A binder at this site on the helix-turn-helix protein from Hyphomicrobiales faced a mixed chemical problem. Greasy side chains lay among serines, charged residues and the exposed backbone of helix ends, so nonpolar surface had to be covered without leaving polar groups buried and unpaired.

Target sequence: MSKLTAFAKFRPSSGMTLDAVAEIFNVDRKTILRWETGETPLPLKRMGEFERVTGFPPHELRPDLASIFGPPTSRPSKLEKTA

Starting nanobody: EVQLVESGGGLVQPGGSLRLSCAASGRISSVTYEAWYRQAPGKGRELVAGILRIGWTTYADSVKGRFTISRDNAKNTLYLQMNSLRPEDTAVYYCVALENVRVGGSGRLYKLRKYWGQGTLVTVSS

Here is the predicted structure of the unmutated complex.
């Protein structure tokens, strides 16, 4: 079972250093690494912050809890435009 | 098709200033992060400065205190103000936008889509 989440995609895509991302979340570098590898799950109490910074919804950030965050409702088969 | 178009590059003497602009040709609906990268001859691309949708900024150590990234949301334009330019700042500068795009049949899957500009040349020389 993969522990990797969408959070692991953010820093490489942005080109930011571990230190830069650690500063954003006010944690140390090792915490960012643990979140990226899945060694430590993203804390639920900070889920809104992860969503705002990375743009990923909670079910992509904690796929182990996807049923709690509500599965998709009926949607068109085509990609839906946002705002 | 969304295209990013950089402008403002040119030849400048050491110690001079330039302001780079990056405009999008279309609307990118869910931009989470925008950035400037640069690539000097014979080197890889490096992050120069980035700005999150939430307003948080980050800078490479080599440009900190000299460069300022900003965004004008009304004009949908990203800027890089470059002061106290040095010969080592000579590079092609690229604008980057990172979009979180809904994909898949349900529209509940998300992917990061990266847009790159074509680049603008900055030369710092006497």
């Amino acid at each position: 079972m993969s522990k990797l989440t969408a959070f692991a995609k953010f820093r490489p895509s942005s080109g930011m250093t571990l230190d830069a991302v650690a500063e954003i979340f006010n944690v140390d570098r090792k915490t960012i690494l643990r979140w990226e590898t899945g060694e430590t799950p993203l804390p639920l109490k900070r889920m809104g912050e992860f969503e705002r910074v990375t743009g990923f919804p909670p079910h992509e950030l904690r796929p182990d809890l996807a049923s709690i965050f509500g599965p998709p409702t009926s949607r068109p088969s085509k990609l839906e435009k946002t705002a | 098709e969304v295209q990013l178009v950089e402008s403002g590059g040119g030849l400048v003497q050491p110690g001079g200033s330039l302001r780079l602009s990056c405009a999008a040709s279309g609307r990118i609906s869910s931009v989470t992060y925008e950035a400037w990268y640069r690539q000097a001859p014979g080197k890889g691309r490096e992050l120069v400065a980035g700005i999150l949708r939430i307003g948080w900024t980050t800078y490479a150590d080599s440009v900190k205190g000299r460069f300022t990234i900003s965004r004008d949301n009304a004009k949908n334009t990203l800027y890089l103000q470059m002061n106290s330019l040095r010969p080592e700042d000579t590079a092609v500068y690229y604008c980057v936008a990172l979009e979180n795009v809904r994909v898949g049949g349900s529209g509940r899957l998300y992917k990061l889509r990266k847009y790159w500009g074509q680049g603008t040349l900055v030369t710092v020389s006497s």

All structures here were modeled, and every verdict on binding is a prediction drawn from those models rather than a measurement. Numbering runs sequentially along each chain, not by an antibody scheme. Each trial made replacements in the parent sequence, meaning the best nanobody up to that point.

Trial 1 changed S to E at position 30 in CDR1 and Y to H at position 110 in CDR3. S30 had no regular partner, while Y110 lay against target F56 and P57. The pair was predicted to diminish binding and was dropped. No reliable binding geometry emerged. The smaller, more polar histidine may have covered that nonpolar patch poorly, though the added charge could also have mattered.

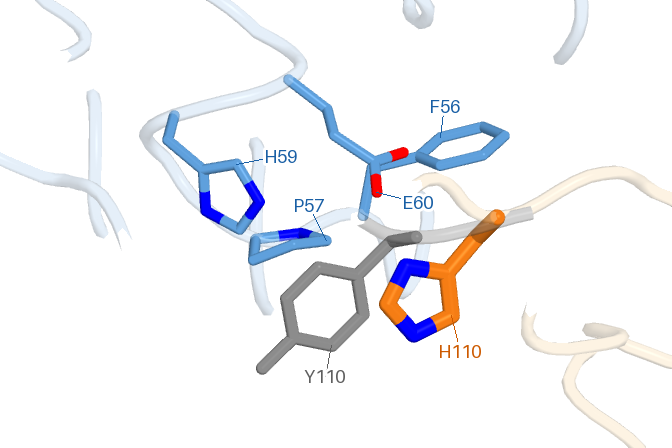
Y to H at position 110 beside target F56 and P57, with the old side chain gray, the new one orange and target residues blue. Dashes in these pictures mark polar contacts in a single prediction; only those that persist from model to model count as bonds in the text.

Trial 2 changed T to Q at position 32 in CDR1 and L to Y at position 109 in CDR3. T32 hydrogen-bonded to the backbone of target V53 and touched target T54, and L109 grazed target E60. These replacements were predicted to boost binding, and both entered the parent sequence. Q32 bonded to the target backbone at R52 and V53 and rested against target T54 and G55. Y109 still only grazed E60, and binder L52 lost contact with target M16. Glutamine's longer reach toward the helix end was a plausible cause, although it was not tested alone.

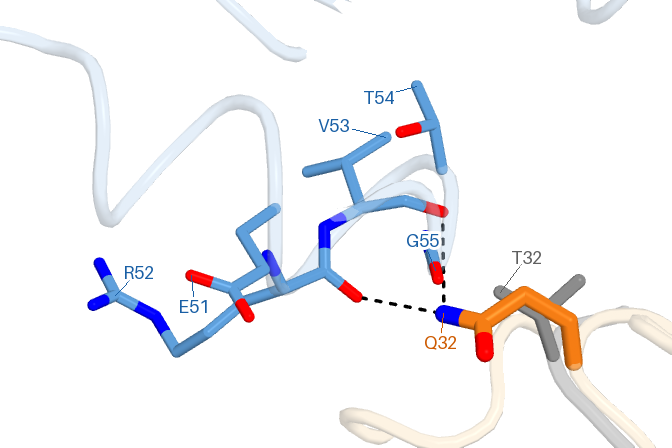
T to Q at position 32, with target R52, V53, T54 and G55.

Trial 3 combined Y to N at position 33 in CDR1 with L to E at position 98 and Y to R at position 109 in CDR3. Y33 bonded to the backbone of target S14 and covered target M16, L98 touched target S13 and S14, and Y109 brushed target E60. The combination was predicted to be very harmful and was discarded. Its placement was uncertain, but removing a ring and bringing a charge into the interface could both have been costly.

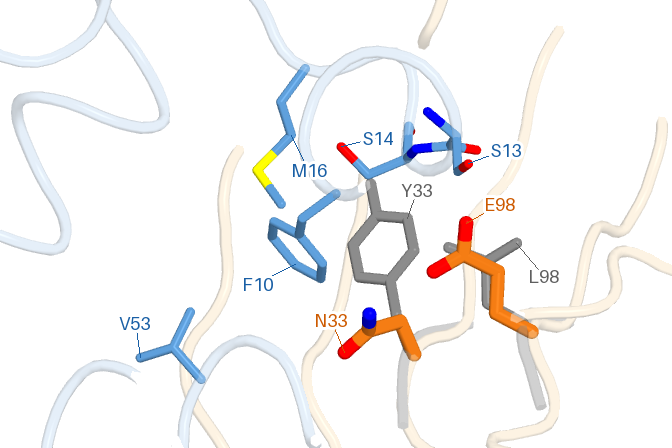
Y to N at position 33 and L to E at position 98, overlaid on the parent pose near target S13, S14 and M16.

In trial 4, the replacements were L to H at position 98 and Y to V at position 110. L98 sat against target S13 and S14. Y110 touched target F56, P57 and E60, and its own backbone bonded to E60. The variant was predicted to diminish binding, so the parent sequence stood. No dependable structure showed why. Histidine might have fitted badly beside the serines, or valine might have covered too little.

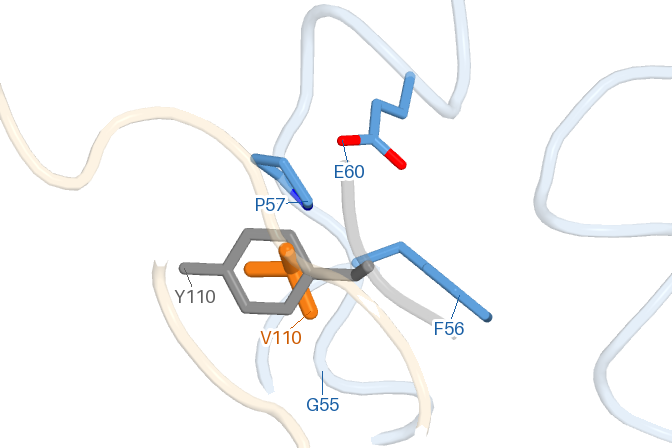
Y to V at position 110, with target F56, P57 and E60.

Trial 5 changed Y to N at position 109, at the fringe near target E60, and Y to I at position 110, over target F56 and P57. This was predicted to be harmful and was not kept. The new contacts could not be assigned. Isoleucine preserved nonpolar character, so the cost may have come from its shape or from removing adjacent rings from the loop.

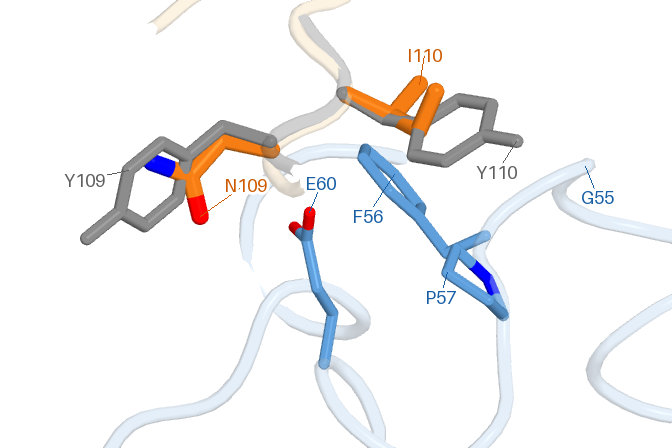
Y to N at position 109 and Y to I at position 110, overlaid on the parent pose near target F56, P57 and E60.

Trial 6 paired Y to N at position 33 with I to R at position 54 in CDR2. Y33 contacted target S14 and M16, and I54 leaned on target R52. Together they were predicted to diminish binding sharply and were rejected. The model found no convincing arrangement. The new arginine may have been repelled by target R52, and asparagine was probably too short to stand in for tyrosine.

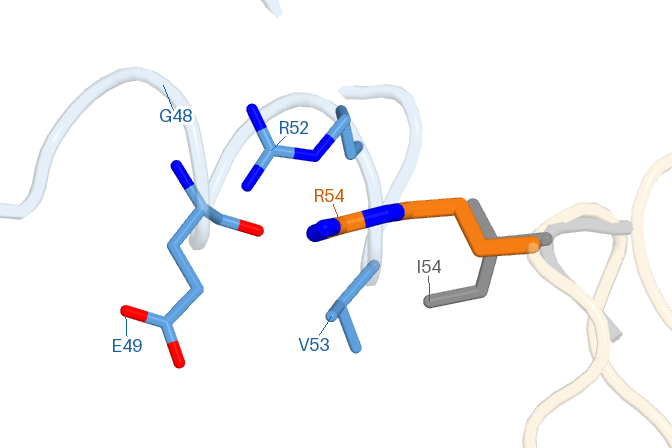
I to R at position 54, overlaid on the parent pose near target R52 and V53.

Trial 7 changed Y to H at position 109 and L to V at position 112, both in CDR3. Y109 skimmed target E60, while L112 pressed against target K9 and F56. The pair was predicted to be very harmful and was set aside. Although the complex was poorly defined, a reasonable guess is that the shorter valine could not reach the surface that leucine had covered.

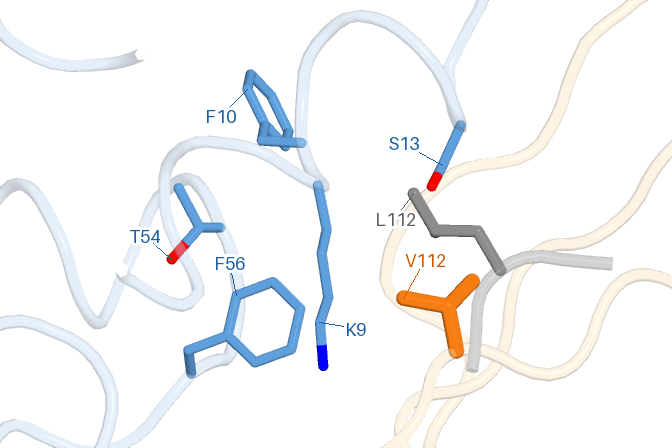
L to V at position 112, with target K9, F10, S13 and F56.

Trial 8 altered CDR2, with L to I at position 52 and W to D at position 56. L52 touched target F10, and W56 lay across target E23 and I24. These replacements were predicted to diminish binding greatly and went no further. No trustworthy pose resulted. Aspartate removed a broad ring and brought negative charge toward target E23, a likely penalty, though isoleucine's different branching may have added to it.

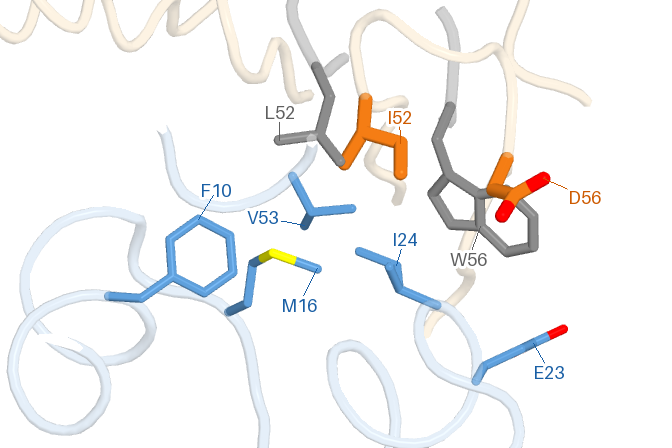
L to I at position 52 and W to D at position 56, with target F10, M16, E23 and I24.

Trial 9 changed L to V at position 52 and Y to K at position 110. Each old residue met a target phenylalanine, F10 for L52 and F56 for Y110. The variant was predicted to be strongly harmful, leaving the parent sequence in place. Its contacts were unresolved, but a shorter side chain at one nonpolar patch and a charged one at the other may have weakened both.

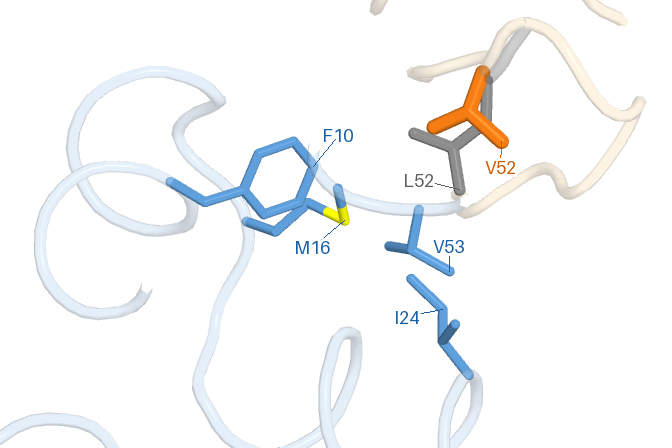
L to V at position 52, overlaid on the parent pose near target F10, M16 and I24.

Trial 10 introduced Q to G at position 32 and I to G at position 54. Q32 bonded to the target backbone at R52 and V53, and I54 rested on target R52. The pair was predicted to diminish binding severely and was dropped. The binder could not be placed with confidence. Glycine offered no side chain to either interaction and may also have loosened the loops.

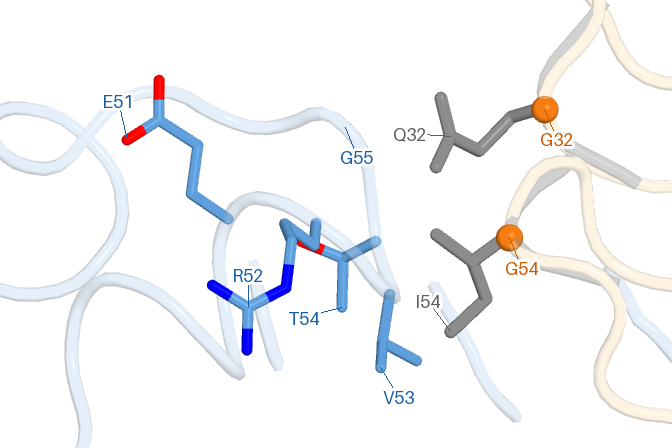
Q to G at position 32 and I to G at position 54, overlaid on the parent pose near target R52, V53 and T54.

Trial 11 brought together W to K at position 56, L to Y at position 98 and L to K at position 112. W56 covered target E23 and I24, L98 met target S13 and S14, and L112 met target K9 and F56. The set was predicted to be very harmful and was not retained. With no settled geometry, possible causes included the lost tryptophan surface, crowding at the serines, and repulsion between binder K112 and target K9.

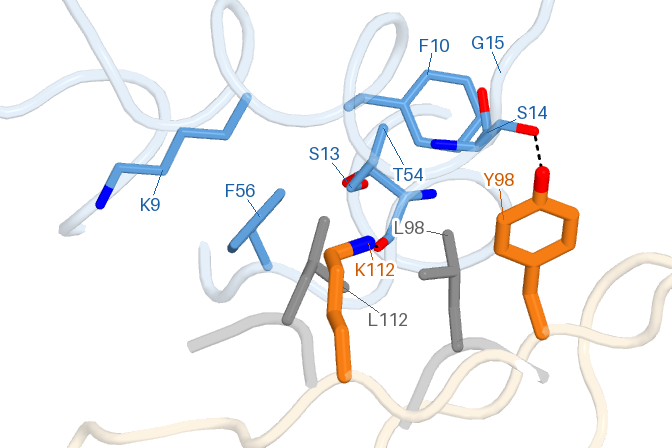
L to K at position 112 and L to Y at position 98, with target K9, S13, S14 and F56.

Trial 12 changed L to Q at position 98, next to target S13 and S14, and Y to E at position 110, against target F56, P57 and E60. This was predicted to diminish binding substantially, and the parent sequence stayed. The model gave no firm contacts. A carboxylate probably suited neither the nonpolar patch nor nearby target E60, although this trial alone could not separate the replacements.

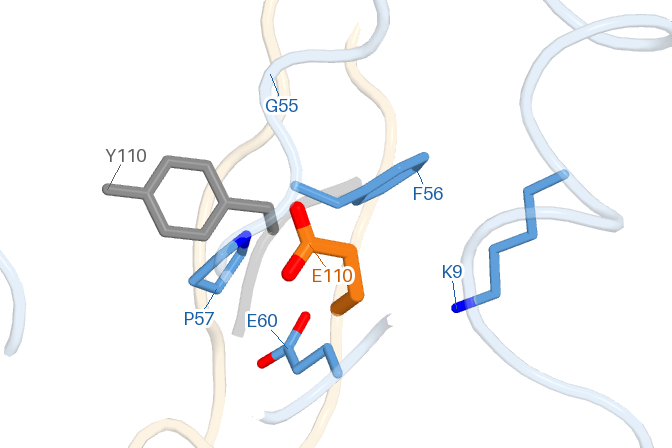
Y to E at position 110, with target K9, F56, P57 and E60.

Trial 13 combined Q to Y at position 32, W to L at position 56 and, in CDR3, N to T at position 100. Q32 bonded to the backbone of target R52 and V53, N100 did so at target T54 and G55, and W56 covered target E23 and I24. The variant was predicted to be highly harmful and was discarded. Its orientation was unclear. Losing the amides may have left target backbone groups unpaired, while leucine offered less surface than tryptophan.

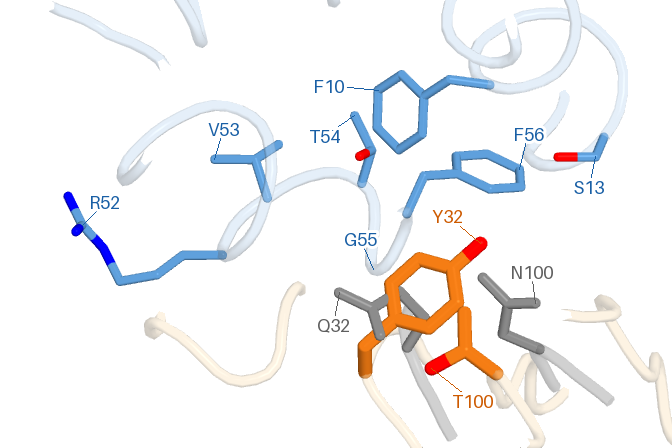
Q to Y at position 32 and N to T at position 100, with target R52, V53, T54 and G55.

Trial 14 changed L to Q at position 98, where leucine touched target S13 and S14, and Y to V at position 110, where tyrosine touched target F56, P57 and E60. The pair was predicted to be helpful and joined the parent sequence. Q98 hydrogen-bonded to target S13, and V110 kept contact with F56 and P57 as well as the backbone bond to E60. Binder L52 regained target M16, and binder I54 reached target V53. This variant differed from trial 4 only in having glutamine for histidine, suggesting that a flexible amide suited the serine better. It differed from trial 12 only in having valine for glutamate, consistent with a nonpolar preference at position 110.

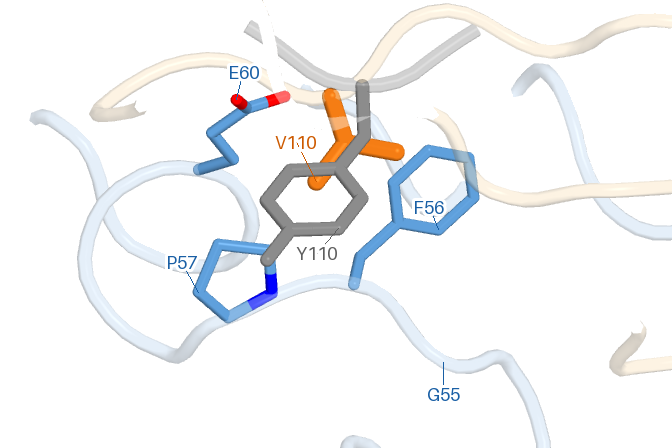
Y to V at position 110, with target G55, F56, P57 and E60.

Trial 15 changed V to Y at position 110, K to S at position 111 and L to Y at position 112. V110 lay on target F56 and P57, K111 had no consistent partner, and L112 by then touched only target F56. The replacements were predicted to boost binding, and all were carried forward. Y110 covered target F56, P57 and E60, its backbone now bonding to target K9, and S111 lightly brushed target K9 and F56. Y112 spread across target K9, F10, S13 and F56 and bonded to the backbone of target T54. Meanwhile, target G55 lost its contact with binder Q32 and its bond to binder N100. The ring and hydroxyl of Y112 plausibly outweighed those losses, but no single replacement could be credited.

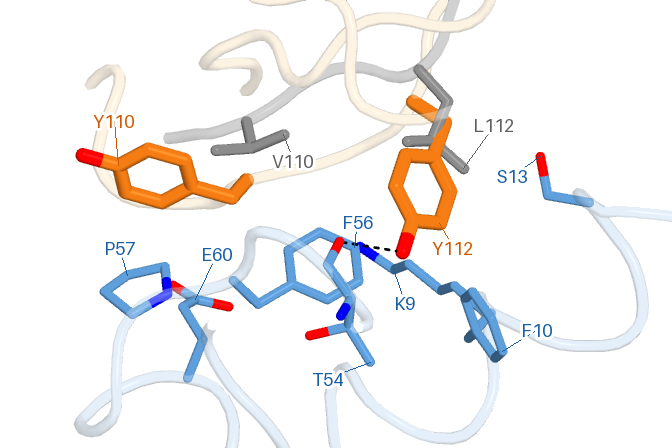
V to Y at position 110 and L to Y at position 112, with target K9, F10, T54, F56 and P57.

Trial 16 changed N to G at position 100 and R to L at position 102, both in CDR3. N100 bonded to the backbone of target T54 and touched target G55, while R102 bonded to target S74. The pair was predicted to be very harmful and was rejected. No credible complex emerged, perhaps because neither new residue could make a side-chain hydrogen bond.

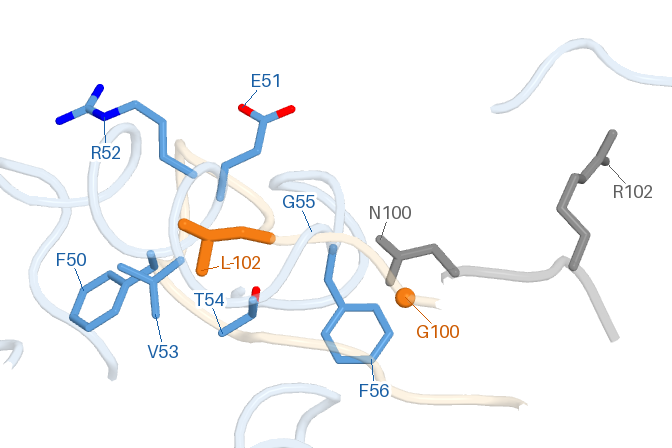
N to G at position 100 and R to L at position 102, overlaid on the parent pose near target T54, G55 and F56.

The best design overall came from trial 15 and was predicted to bind far better than the start, with a confidently modeled interface. It differed from the start in carrying Q32, Q98, Y109, S111 and Y112.

Final sequence: EVQLVESGGGLVQPGGSLRLSCAASGRISSVQYEAWYRQAPGKGRELVAGILRIGWTTYADSVKGRFTISRDNAKNTLYLQMNSLRPEDTAVYYCVAQENVRVGGSGRYYSYRKYWGQGTLVTVSS

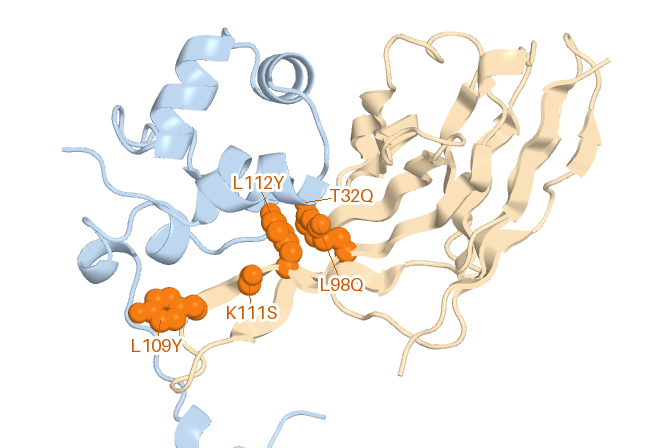
The whole final complex, with the target pale blue, the binder pale orange and side chains that differ from the start as orange spheres.

The predictions favored a binder that offered neutral hydrogen-bonding groups to the target's helix ends. Amides served at binder Q32 and N100, facing the backbone of target V53 and T54, and at Q98, facing target S13. Binder Y33, Y37 and K114 engaged the backbone of target S13 and S14, and R102 reached target S74. For the nonpolar patches, the favored binder residues were L52 against target F10 and M16, I54 along target R52, W56 over target E23 and I24, and Y110 and Y112 around target F56. Position 110 also accepted valine alongside Q98, while positions 109 and 111 stayed peripheral.

The predictions disfavored variants with charged side chains at binder positions 54, 56, 98, 110 or 112, histidine in place of glutamine at 98, or shortened side chains at 32, 33, 52, 100 or 112. Because replacements always came in groups, most of these preferences were inferred from combinations.